# Designing a nanobody against a DUF1801 protein

The target is a DUF1801 domain-containing protein from Proteiniclasticum sediminis.

Target sequence: MKENEQEDPMMPNEIDAYIAACPAEVQEKLKALREVIREEAPLAKEKISYGLPTFHQEQNLIHFAAFEGHIGVYPGSEAMEVFAEELKGYSTSKGTIRIPLTEPLPFPLIRRIVQYRLKAVEALKEERKRKKAEKAAQKKS

Starting nanobody, numbered sequentially rather than by an antibody scheme: QVQLVESGGGLVQAGGSLRLSCAASGSIDDVFAVGWYRQAPGKQRELVAAIAGVYLTVYADSVKGRFTLSRDNAKNTVYLQMNSLKPEDTAVYYCNVDDDEPYWGQGTQVTVSS

In silico complex, binder last:
């Protein structure tokens, strides 16, 4: 049984505070990234999850973070597999795309990733509804 | 997996200071967040302080101005400097590292006597 997703209640609830804490150059990039994600996922809720700026729609859609030398984009391990060919030019790890601060953010790729994630979370939503219906039927019998 | 070992807890008089340390068994440079939580008997675990990514540090309102969170990347260690301690700060303090899943230390007891 998976535990419920937990928000950090004492962290700033807004991505604004996270971005404001960053150096000025990093702030500009993060603001642009946030707007790209907003455009692709206009119904997503913005929050902090696991200490990271997060867009949430049905479940966590995508996270991003700033580190000393790079911006991390976290679209989930499945998306990393789906986009593996397009990601070959980047340093990647489990669930993470590392984009050096010396390079522009690959917005066309990020848009496609967000579009993929939206479809994936909707598919998972439908599967969870089916499983709940099956479990409820078992309890009544 | 990352192991976390806390130290520095103990018994201290109100108004005193303690420095908690959390040594990680591996690099914490790229983790999502590091920090400290605490749990008093019969209460839920609560956030004390955290560094999100590398630039944002947040504190619980009850500890702002008294506690300072820091990290030493060369030693893979996270510190919590606790000044002006109050009896209300009495709790087990847990080091936390959030990555693709959360990691926790065993906890270190802090007891503040009046």
């Amino acid at each position: 049984m998976k535990e419920n997703e937990q928000e950090d209640p004492m962290m700033p609830n807004e991505i604004d505070a996270y971005i404001a804490a960053c150096p000025a150059e990093v702030q500009e990039k993060l603001k642009a990234l946030r707007e790209v994600i907003r455009e692709e996922a206009p119904l997503a809720k913005e929050k902090i999850s696991y200490g990271l700026p997060t867009f949430h729609q049905e479940q966590n859609l995508i996270h991003f973070a700033a580190f000393e030398g790079h911006i991390g984009v976290y679209p989930g391990s499945e998306a990393m597999e789906v986009f593996a060919e397009e990601l070959k030019g980047y340093s990647t790890s489990k669930g993470t795309i590392r984009i050096p601060l010396t390079e522009p953010l690959p917005f066309p790729l990020i848009r496609r990733i967000v579009q993929y994630r939206l479809k994936a979370v909707e598919a998972l939503k439908e599967e969870r509804k089916r499983k709940k219906a099956e479990k409820a039927a078992q309890k009544k019998s | 997996q990352v192991q976390l070992v806390e130290s520095g807890g103990g018994l201290v008089q109100a108004g005193g200071s303690l420095r908690l340390s959390c040594a990680a068994s591996g690099s914490i440079d790229d983790v999502f967040a590091v920090g400290w939580y605490r749990q008093a008997p019969g209460k839920q675990r609560e956030l004390v302080a955290a560094i999100a990514g590398v630039y944002l540090t947040v504190y619980a309102d009850s500890v702002k101005g008294r506690f300072t969170l820091s990290r030493d990347n060369a030693k893979n260690t996270v510190y919590l400097q606790m000044n002006s301690l109050k009896p209300e700060d009495t709790a087990v303090y847990y080091c936390n590292v959030d990555d693709d899943e959360p990691y926790w230390g065993q906890g270190t007891q802090v007891t503040v006597s009046s």

All structures and binding outcomes here are computed, not measured.

## CDR1 and its neighbors

The first variant combines D30G, F32Y and D100E, and computed binding goes up. Binder Phe32 rests against target Leu52 and Tyr74; tyrosine keeps that aromatic contact and also reaches target Tyr50. Binder Gly30 gives up a salt bridge to target Arg98, and Glu100 only grazes target Lys94, where the aspartate sat closely. The broader contact at 32 is a plausible source of the gain, though it is not tested alone. This variant becomes the reference, the best design so far and the base for further mutations.

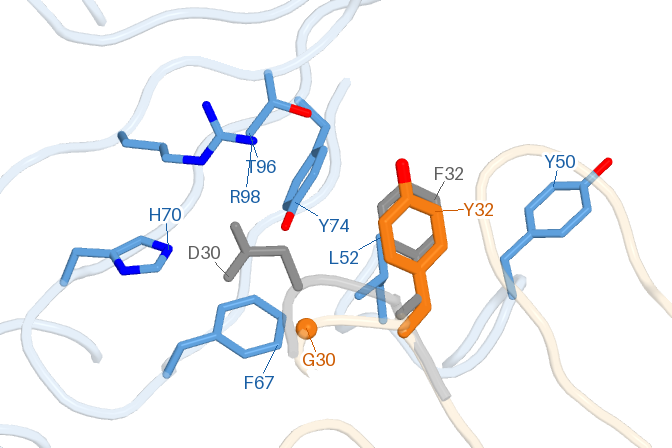
F32Y and D30G near target Tyr50, Leu52, Phe67, Tyr74 and Arg98, with old side chains gray, new ones orange and target residues blue. The close-ups each come from a single predicted structure, whose polar contacts are dashed; only those that persist from model to model count as bonds in the text.

G30I with V31L is predicted to bind much worse. Binder Gly30 and Val31 only brush target Phe67 in the reference, and the variant has no reliable placement on the target. The larger side chains may crowd CDR1 or alter its shape. The reference stays.

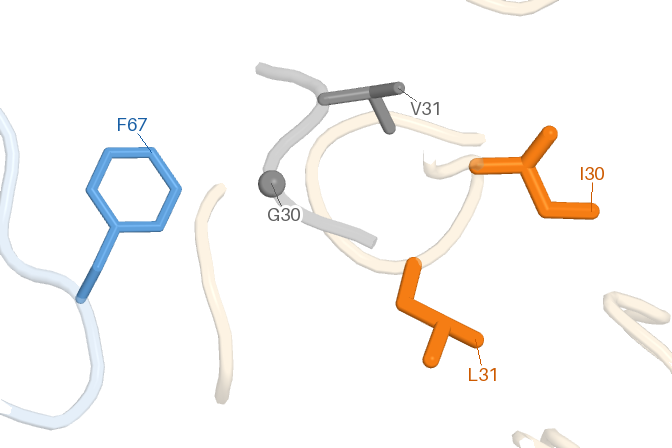
G30I and V31L beside target Phe67, with the variant laid onto the reference pose.

## The Tyr18 helix and Gly51

Pairing A33M with L56Y is expected to enhance affinity. In CDR1, the longer Met33 settles against target Gly51, which alanine scarcely reached. Glycine has no side chain, so it leaves backbone exposed for a neighbor to cover. In CDR2, Tyr56 keeps the leucine's contacts with target Tyr18 and Ala21 and adds Ala17, its flat ring spanning more of the helix. Either could help, and both are carried forward.

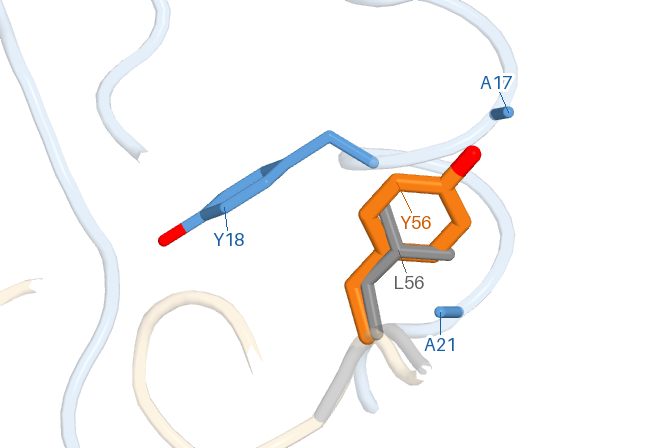
L56Y beside target Ala17, Tyr18 and Ala21.

With M33A and Y56F, computed binding goes down sharply. Binder Ala33 loses the contact with target Gly51 and only skims Tyr50. Binder Phe56 still meets target Ala17 and Tyr18 but leaves Ala21, and the nanobody shifts on the target. With both positions changed, the loss cannot be assigned to either, and neither mutation is kept.

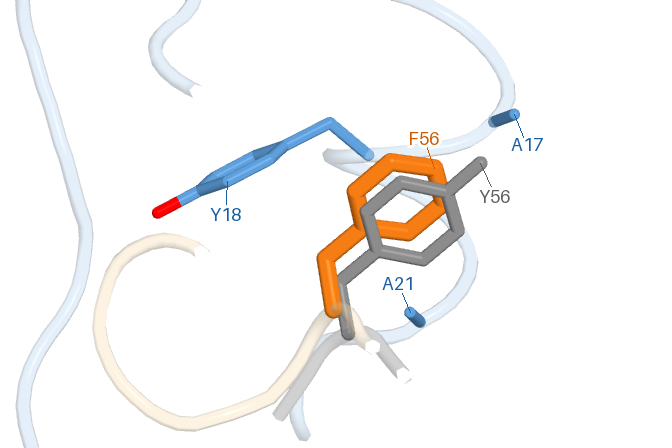
Y56F beside target Ala17, Tyr18 and Ala21.

The next variant, V31T with Y56F, is predicted to be strongly deleterious. It yields no dependable complex. Threonine adds polarity where binder Val31 lightly touches target Phe67, and phenylalanine removes the hydroxyl from the ring lying on the target helix. Both changes are chemically small, and the contacts do not explain so large a drop. The reference is unchanged.

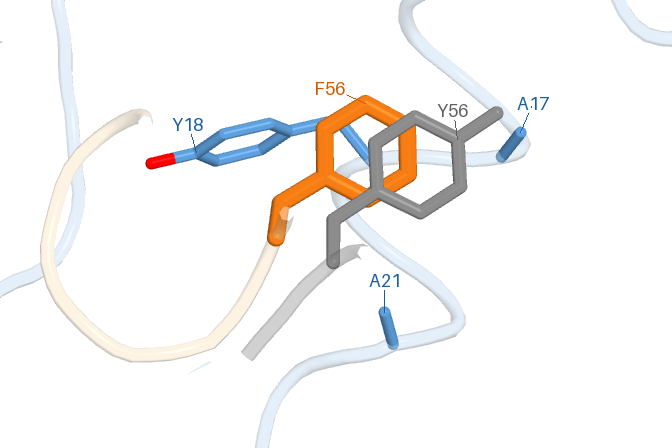
Y56F with target Ala17, Tyr18 and Ala21.

G30D together with A52L is predicted to bind better. Restoring binder Asp30 brings back the salt bridge to target Arg98. In CDR2, Leu52 meets the same target residues as alanine, Tyr18 and Gly51, but offers more nonpolar surface and may fill the space between them more fully. The two effects cannot be separated, and the pair forms the new reference.

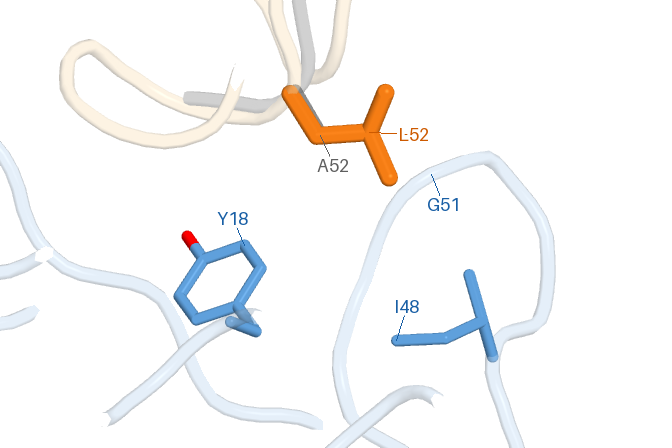
A52L among target Tyr18, Ile48 and Gly51.

## CDR2 and the surface around Pro23 and Ala66

D29E with Y55H is expected to reduce affinity. Binder position 29 remains at the fringe of target Phe67 with either acid. Binder Tyr55 lies against target Cys22, Pro23 and Ala66, whereas the smaller, more polar histidine keeps Cys22 and Pro23 but loses Ala66. Poorer coverage of this nonpolar patch may explain the decline, even though binder Glu100 gains contact with target Lys94. The variant is set aside.

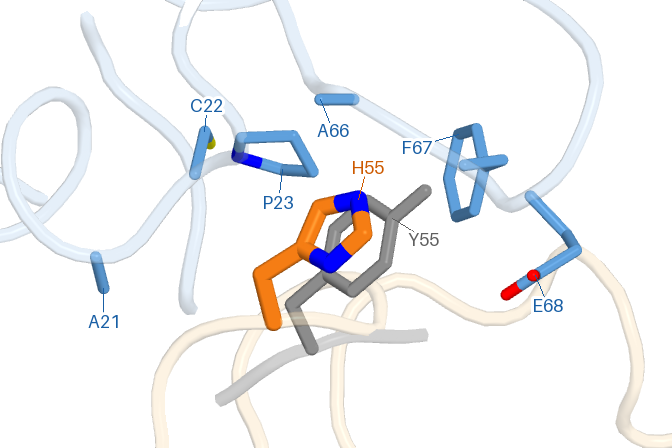
Y55H near target Cys22, Pro23, Ala66 and Phe67.

Computed binding falls steeply for L52I plus Y56L. Binder Ile52 still touches target Tyr18 and Gly51, though branching closer to the backbone may change its fit. Returning to leucine at 56 gives up target Ala17, and neighboring binder Tyr55 loses target Ala66. Binder Glu100 again picks up target Lys94, but CDR2 appears less well seated, and the reference stands.

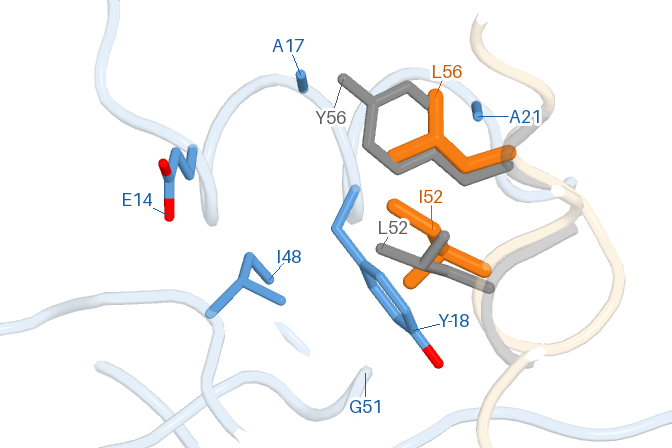
Y56L and L52I near target Ala17, Tyr18, Ala21, Ile48 and Gly51.

Y32D and L52Q together are predicted to bind far worse. No convincing binding mode emerges. Aspartate puts a small, charged group where the binder's ring met target Leu52 and Tyr74, while glutamine brings a polar amide to target Tyr18 and Gly51. Such groups are costly to bury without hydrogen-bond partners, a likely problem at either site. Both are dropped.

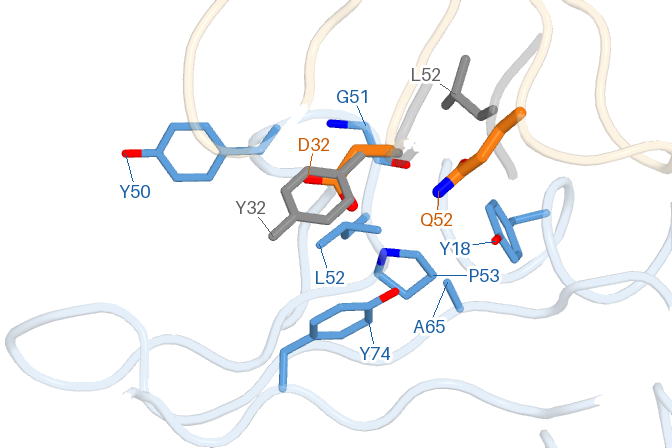
L52Q and Y32D near target Tyr18, Gly51, Leu52 and Tyr74, with the variant laid onto the reference pose.

A variant carrying L52I, G53L and D98S is expected to reduce affinity greatly. Its position on the target is uncertain. Binder Gly53 sits at the edge of target Tyr18, Ala66 and Phe67, where a leucine might not fit without moving CDR2 or the whole nanobody. However, the variant also reshapes binder residue 52 and removes a charge from CDR3 near target Tyr50, so the cause is unresolved. It is not adopted.

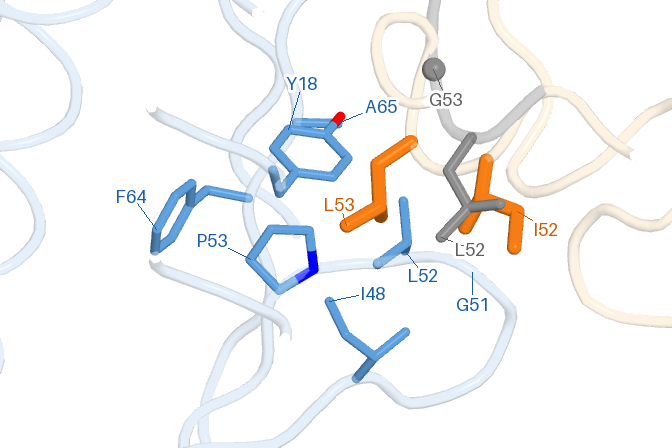
L52I and G53L near target Tyr18, Ile48, Gly51 and Leu52, with the variant laid onto the reference pose.

For Y55D with Y56I, the predicted effect is strongly deleterious. The nanobody has no well-defined pose. In the reference, these adjacent tyrosines cover a largely nonpolar stretch from target Ala17 to Pro23, along with Ala66. A short acid and a compact branched side chain are probably poor substitutes for two broad rings, and the tyrosines stay.

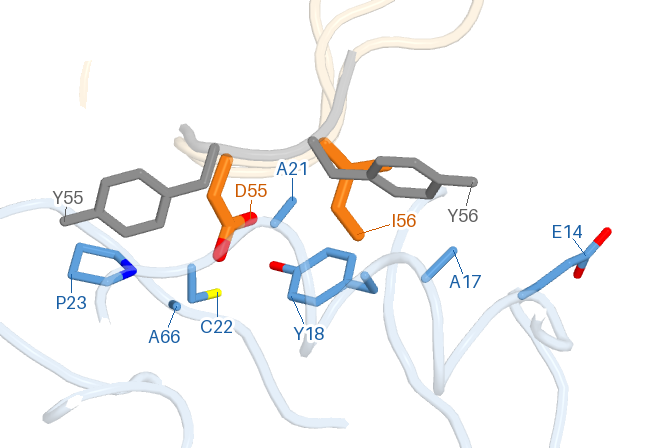
Y55D and Y56I near target Ala17, Tyr18, Ala21, Pro23 and Ala66, with the variant laid onto the reference pose.

Combining D30F and Y55I sends computed binding far down. Again the complex cannot be modelled reliably. Binder Phe30 cannot form a salt bridge with target Arg98, and Ile55 lacks the reach of the tyrosine that spans target Pro23 and Ala66. An earlier reference did without that salt bridge, so suspicion falls on the added bulk at 30 or the missing ring at 55. Neither mutation goes forward.

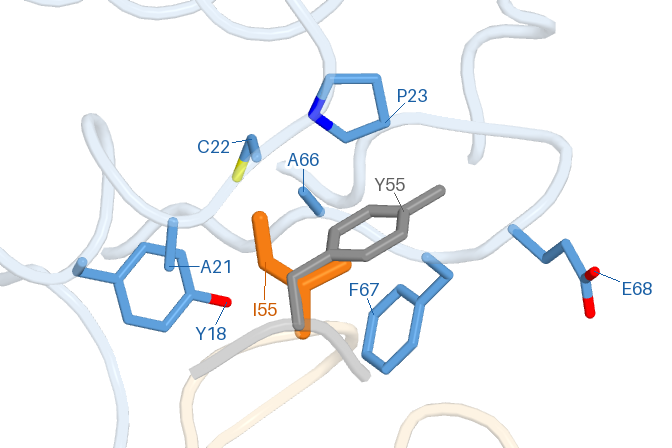
Y55I near target Cys22, Pro23 and Ala66, with the variant laid onto the reference pose.

D30V with Y56L is predicted to bind much more weakly. This variant also lacks a trustworthy pose. Valine removes the binder's charge facing target Arg98, and leucine at 56 previously fell short of target Ala17. Since the starting design has Leu56 and does settle on the target, that residue is unlikely to be the whole explanation. The reference is retained.

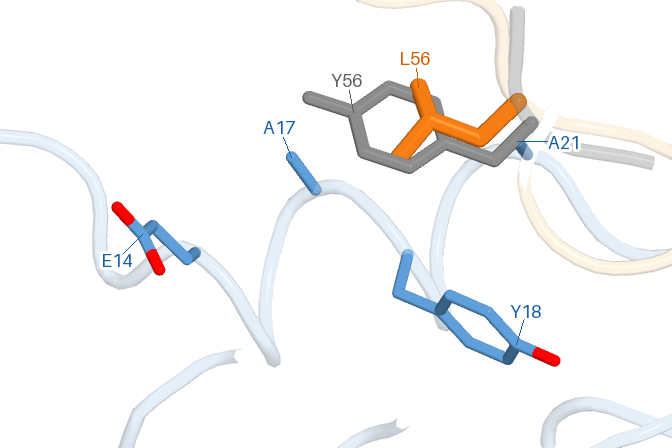
Y56L beside target Glu14, Ala17, Tyr18 and Ala21.

## CDR3 and target Tyr50

D98K with P102E is predicted to be beneficial. Binder Asp98 hardly reaches target Tyr50, whereas lysine, with its long hydrocarbon stem, rests against it. Binder Pro102 has no lasting target contact, but Glu102 lies against the same tyrosine and makes a hydrogen bond to it involving the backbone. Binder Asp99 gains such a bond too. Replacing the rigid proline may let CDR3 close around Tyr50, although the two mutations are only tested together. This becomes the reference.

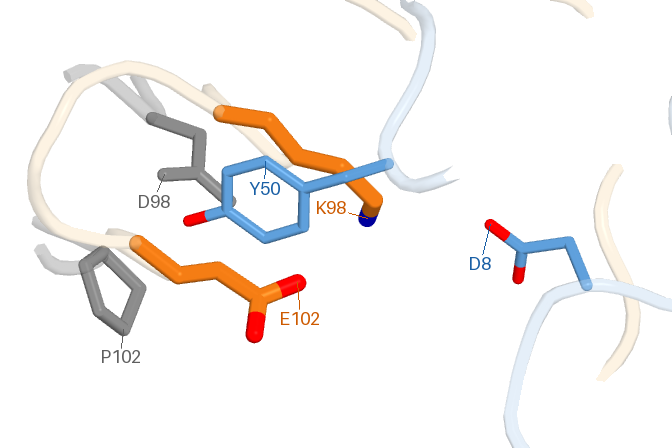
D98K and P102E near target Asp8 and Tyr50.

## CDR2 and the target's N-terminal segment

L52R plus Y59L is expected to reduce affinity substantially. In the current reference, binder Leu52 touches target Met11 as well as Tyr18 and Gly51. Arginine forms a salt bridge with target Glu14 and reaches Ile48, but leaves Met11, while binder Leu59 loses the tyrosine's faint contact with target Met10. The pose shifts, and binder Met33, Leu47 and Tyr56 part from target Met11, Met10 and Pro12, respectively. The new salt bridge apparently cannot make up for this lost nonpolar contact, and the variant is discarded.

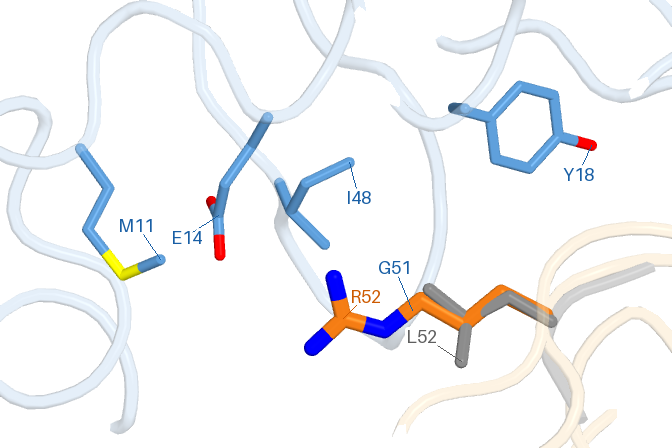
L52R among target Met11, Glu14, Tyr18, Ile48 and Gly51.

With Y32A and L52E, the nanobody is predicted to bind far worse. No clear pose is found. Alanine removes the binder ring that meets target Tyr50, Leu52 and Tyr74, and glutamate puts a negative charge against target Met11, Tyr18 and Gly51. Either a gap or a buried charge could be responsible. The reference holds.

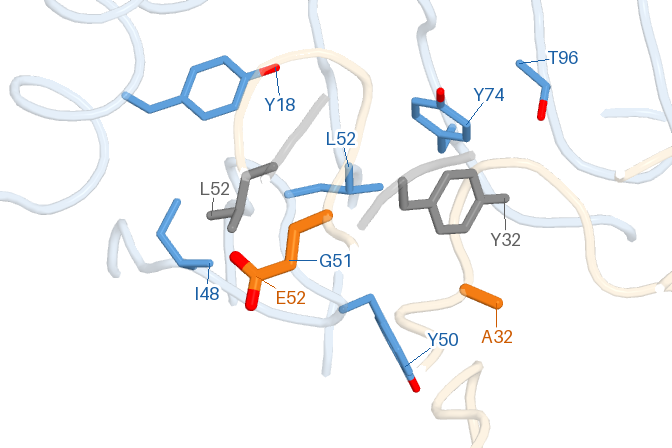
L52E and Y32A near target Tyr18, Tyr50, Gly51, Leu52 and Tyr74, with the variant laid onto the reference pose.

G53L, Y55M and Y56V in combination lower computed binding markedly. The nanobody adopts a different pose, with its Leu53 against target Leu52, Phe67 and Tyr74. Binder Met55 and Val56 make no persistent target contact, abandoning the surface the tyrosines covered from target Pro12 to Pro23. Added bulk at 53 and the loss of both rings could each favor this rearrangement. None of these mutations is kept.

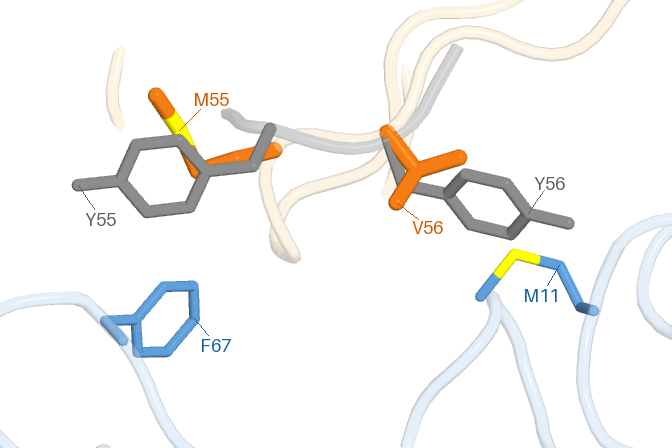
Y55M and Y56V with target Met11 and Phe67, the old binder laid onto the new pose.

Y56F with V58I is predicted to be neutral. Binder Phe56 keeps target Ala17, Tyr18 and Ala21 but loses Pro12, and Ile58 gives up the valine's contacts with target Met10 and Pro12. The contacts do not show why these losses cost so little. The hydroxyl at 56 seems dispensable in this background, so the earlier drops with Y56F may reflect its companion mutations or the different reference. The reference stays as it is.

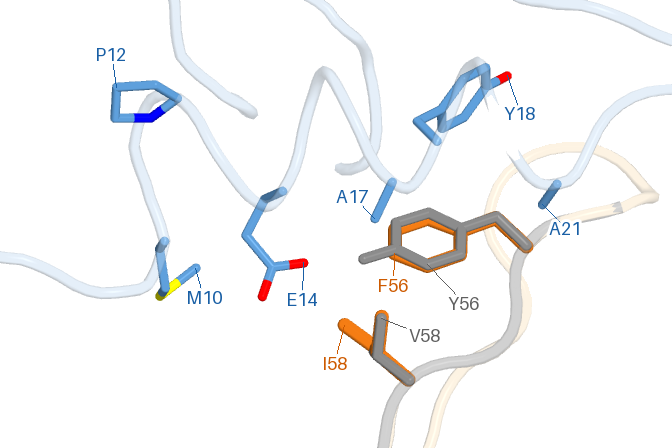
Y56F and V58I near target Met10, Pro12, Ala17, Tyr18 and Ala21.

## The complete interface

The best design overall is the reference established by D98K and P102E, and it is predicted to bind far better than the start, with a confidently modelled interface. It also carries F32Y, A33M, A52L, L56Y and D100E, while position 30 is back to its original aspartate.

Final sequence: QVQLVESGGGLVQAGGSLRLSCAASGSIDDVYMVGWYRQAPGKQRELVAAILGVYYTVYADSVKGRFTLSRDNAKNTVYLQMNSLKPEDTAVYYCNVKDEEEYWGQGTQVTVSS

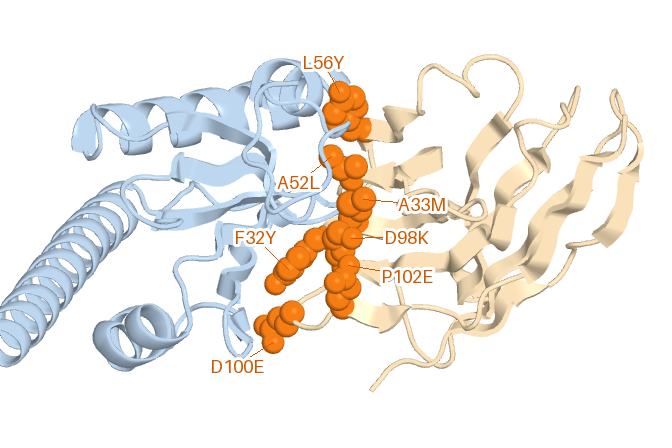
The whole final complex, with the target pale blue, the binder pale orange and side chains that differ from the start as orange spheres.

Because mutations always come in groups, the preferences at individual positions are inferences. The predictions favor broad aromatic side chains at three binder sites: Tyr32 against target Tyr50, Leu52 and Tyr74; Tyr55 against target Ala21, Cys22, Pro23 and Ala66; and Tyr56 along the target helix at Ala17, Tyr18 and Ala21, where phenylalanine can also serve in some settings. They favor nonpolar Met33 and Leu52 over target Met11 and Gly51, with the leucine also meeting Tyr18.

In CDR3, the favored combination is long side chains at 98 and 102 against target Tyr50, supported by backbone hydrogen bonds from binder residues 99 and 102. Around the edges of the final model, binder Glu100 hydrogen-bonds to target Ser93 and Thr96, and framework Tyr37 to target Asp8. Binder Val54 rests on target Phe67, and Leu47 and Val58 on target Met10. Binder Asp30 now lies against target Phe67 and His70, so its earlier salt bridge does not look essential.

The predictions argue against polar or charged residues at binder position 52, and against isoleucine there. They also disfavor giving up the rings at 32, 55 and 56, adding large hydrophobic side chains at 30, and enlarging Gly53. Above all, they favor broad, close coverage of the target's nonpolar surface, with CDR3 gathered around Tyr50.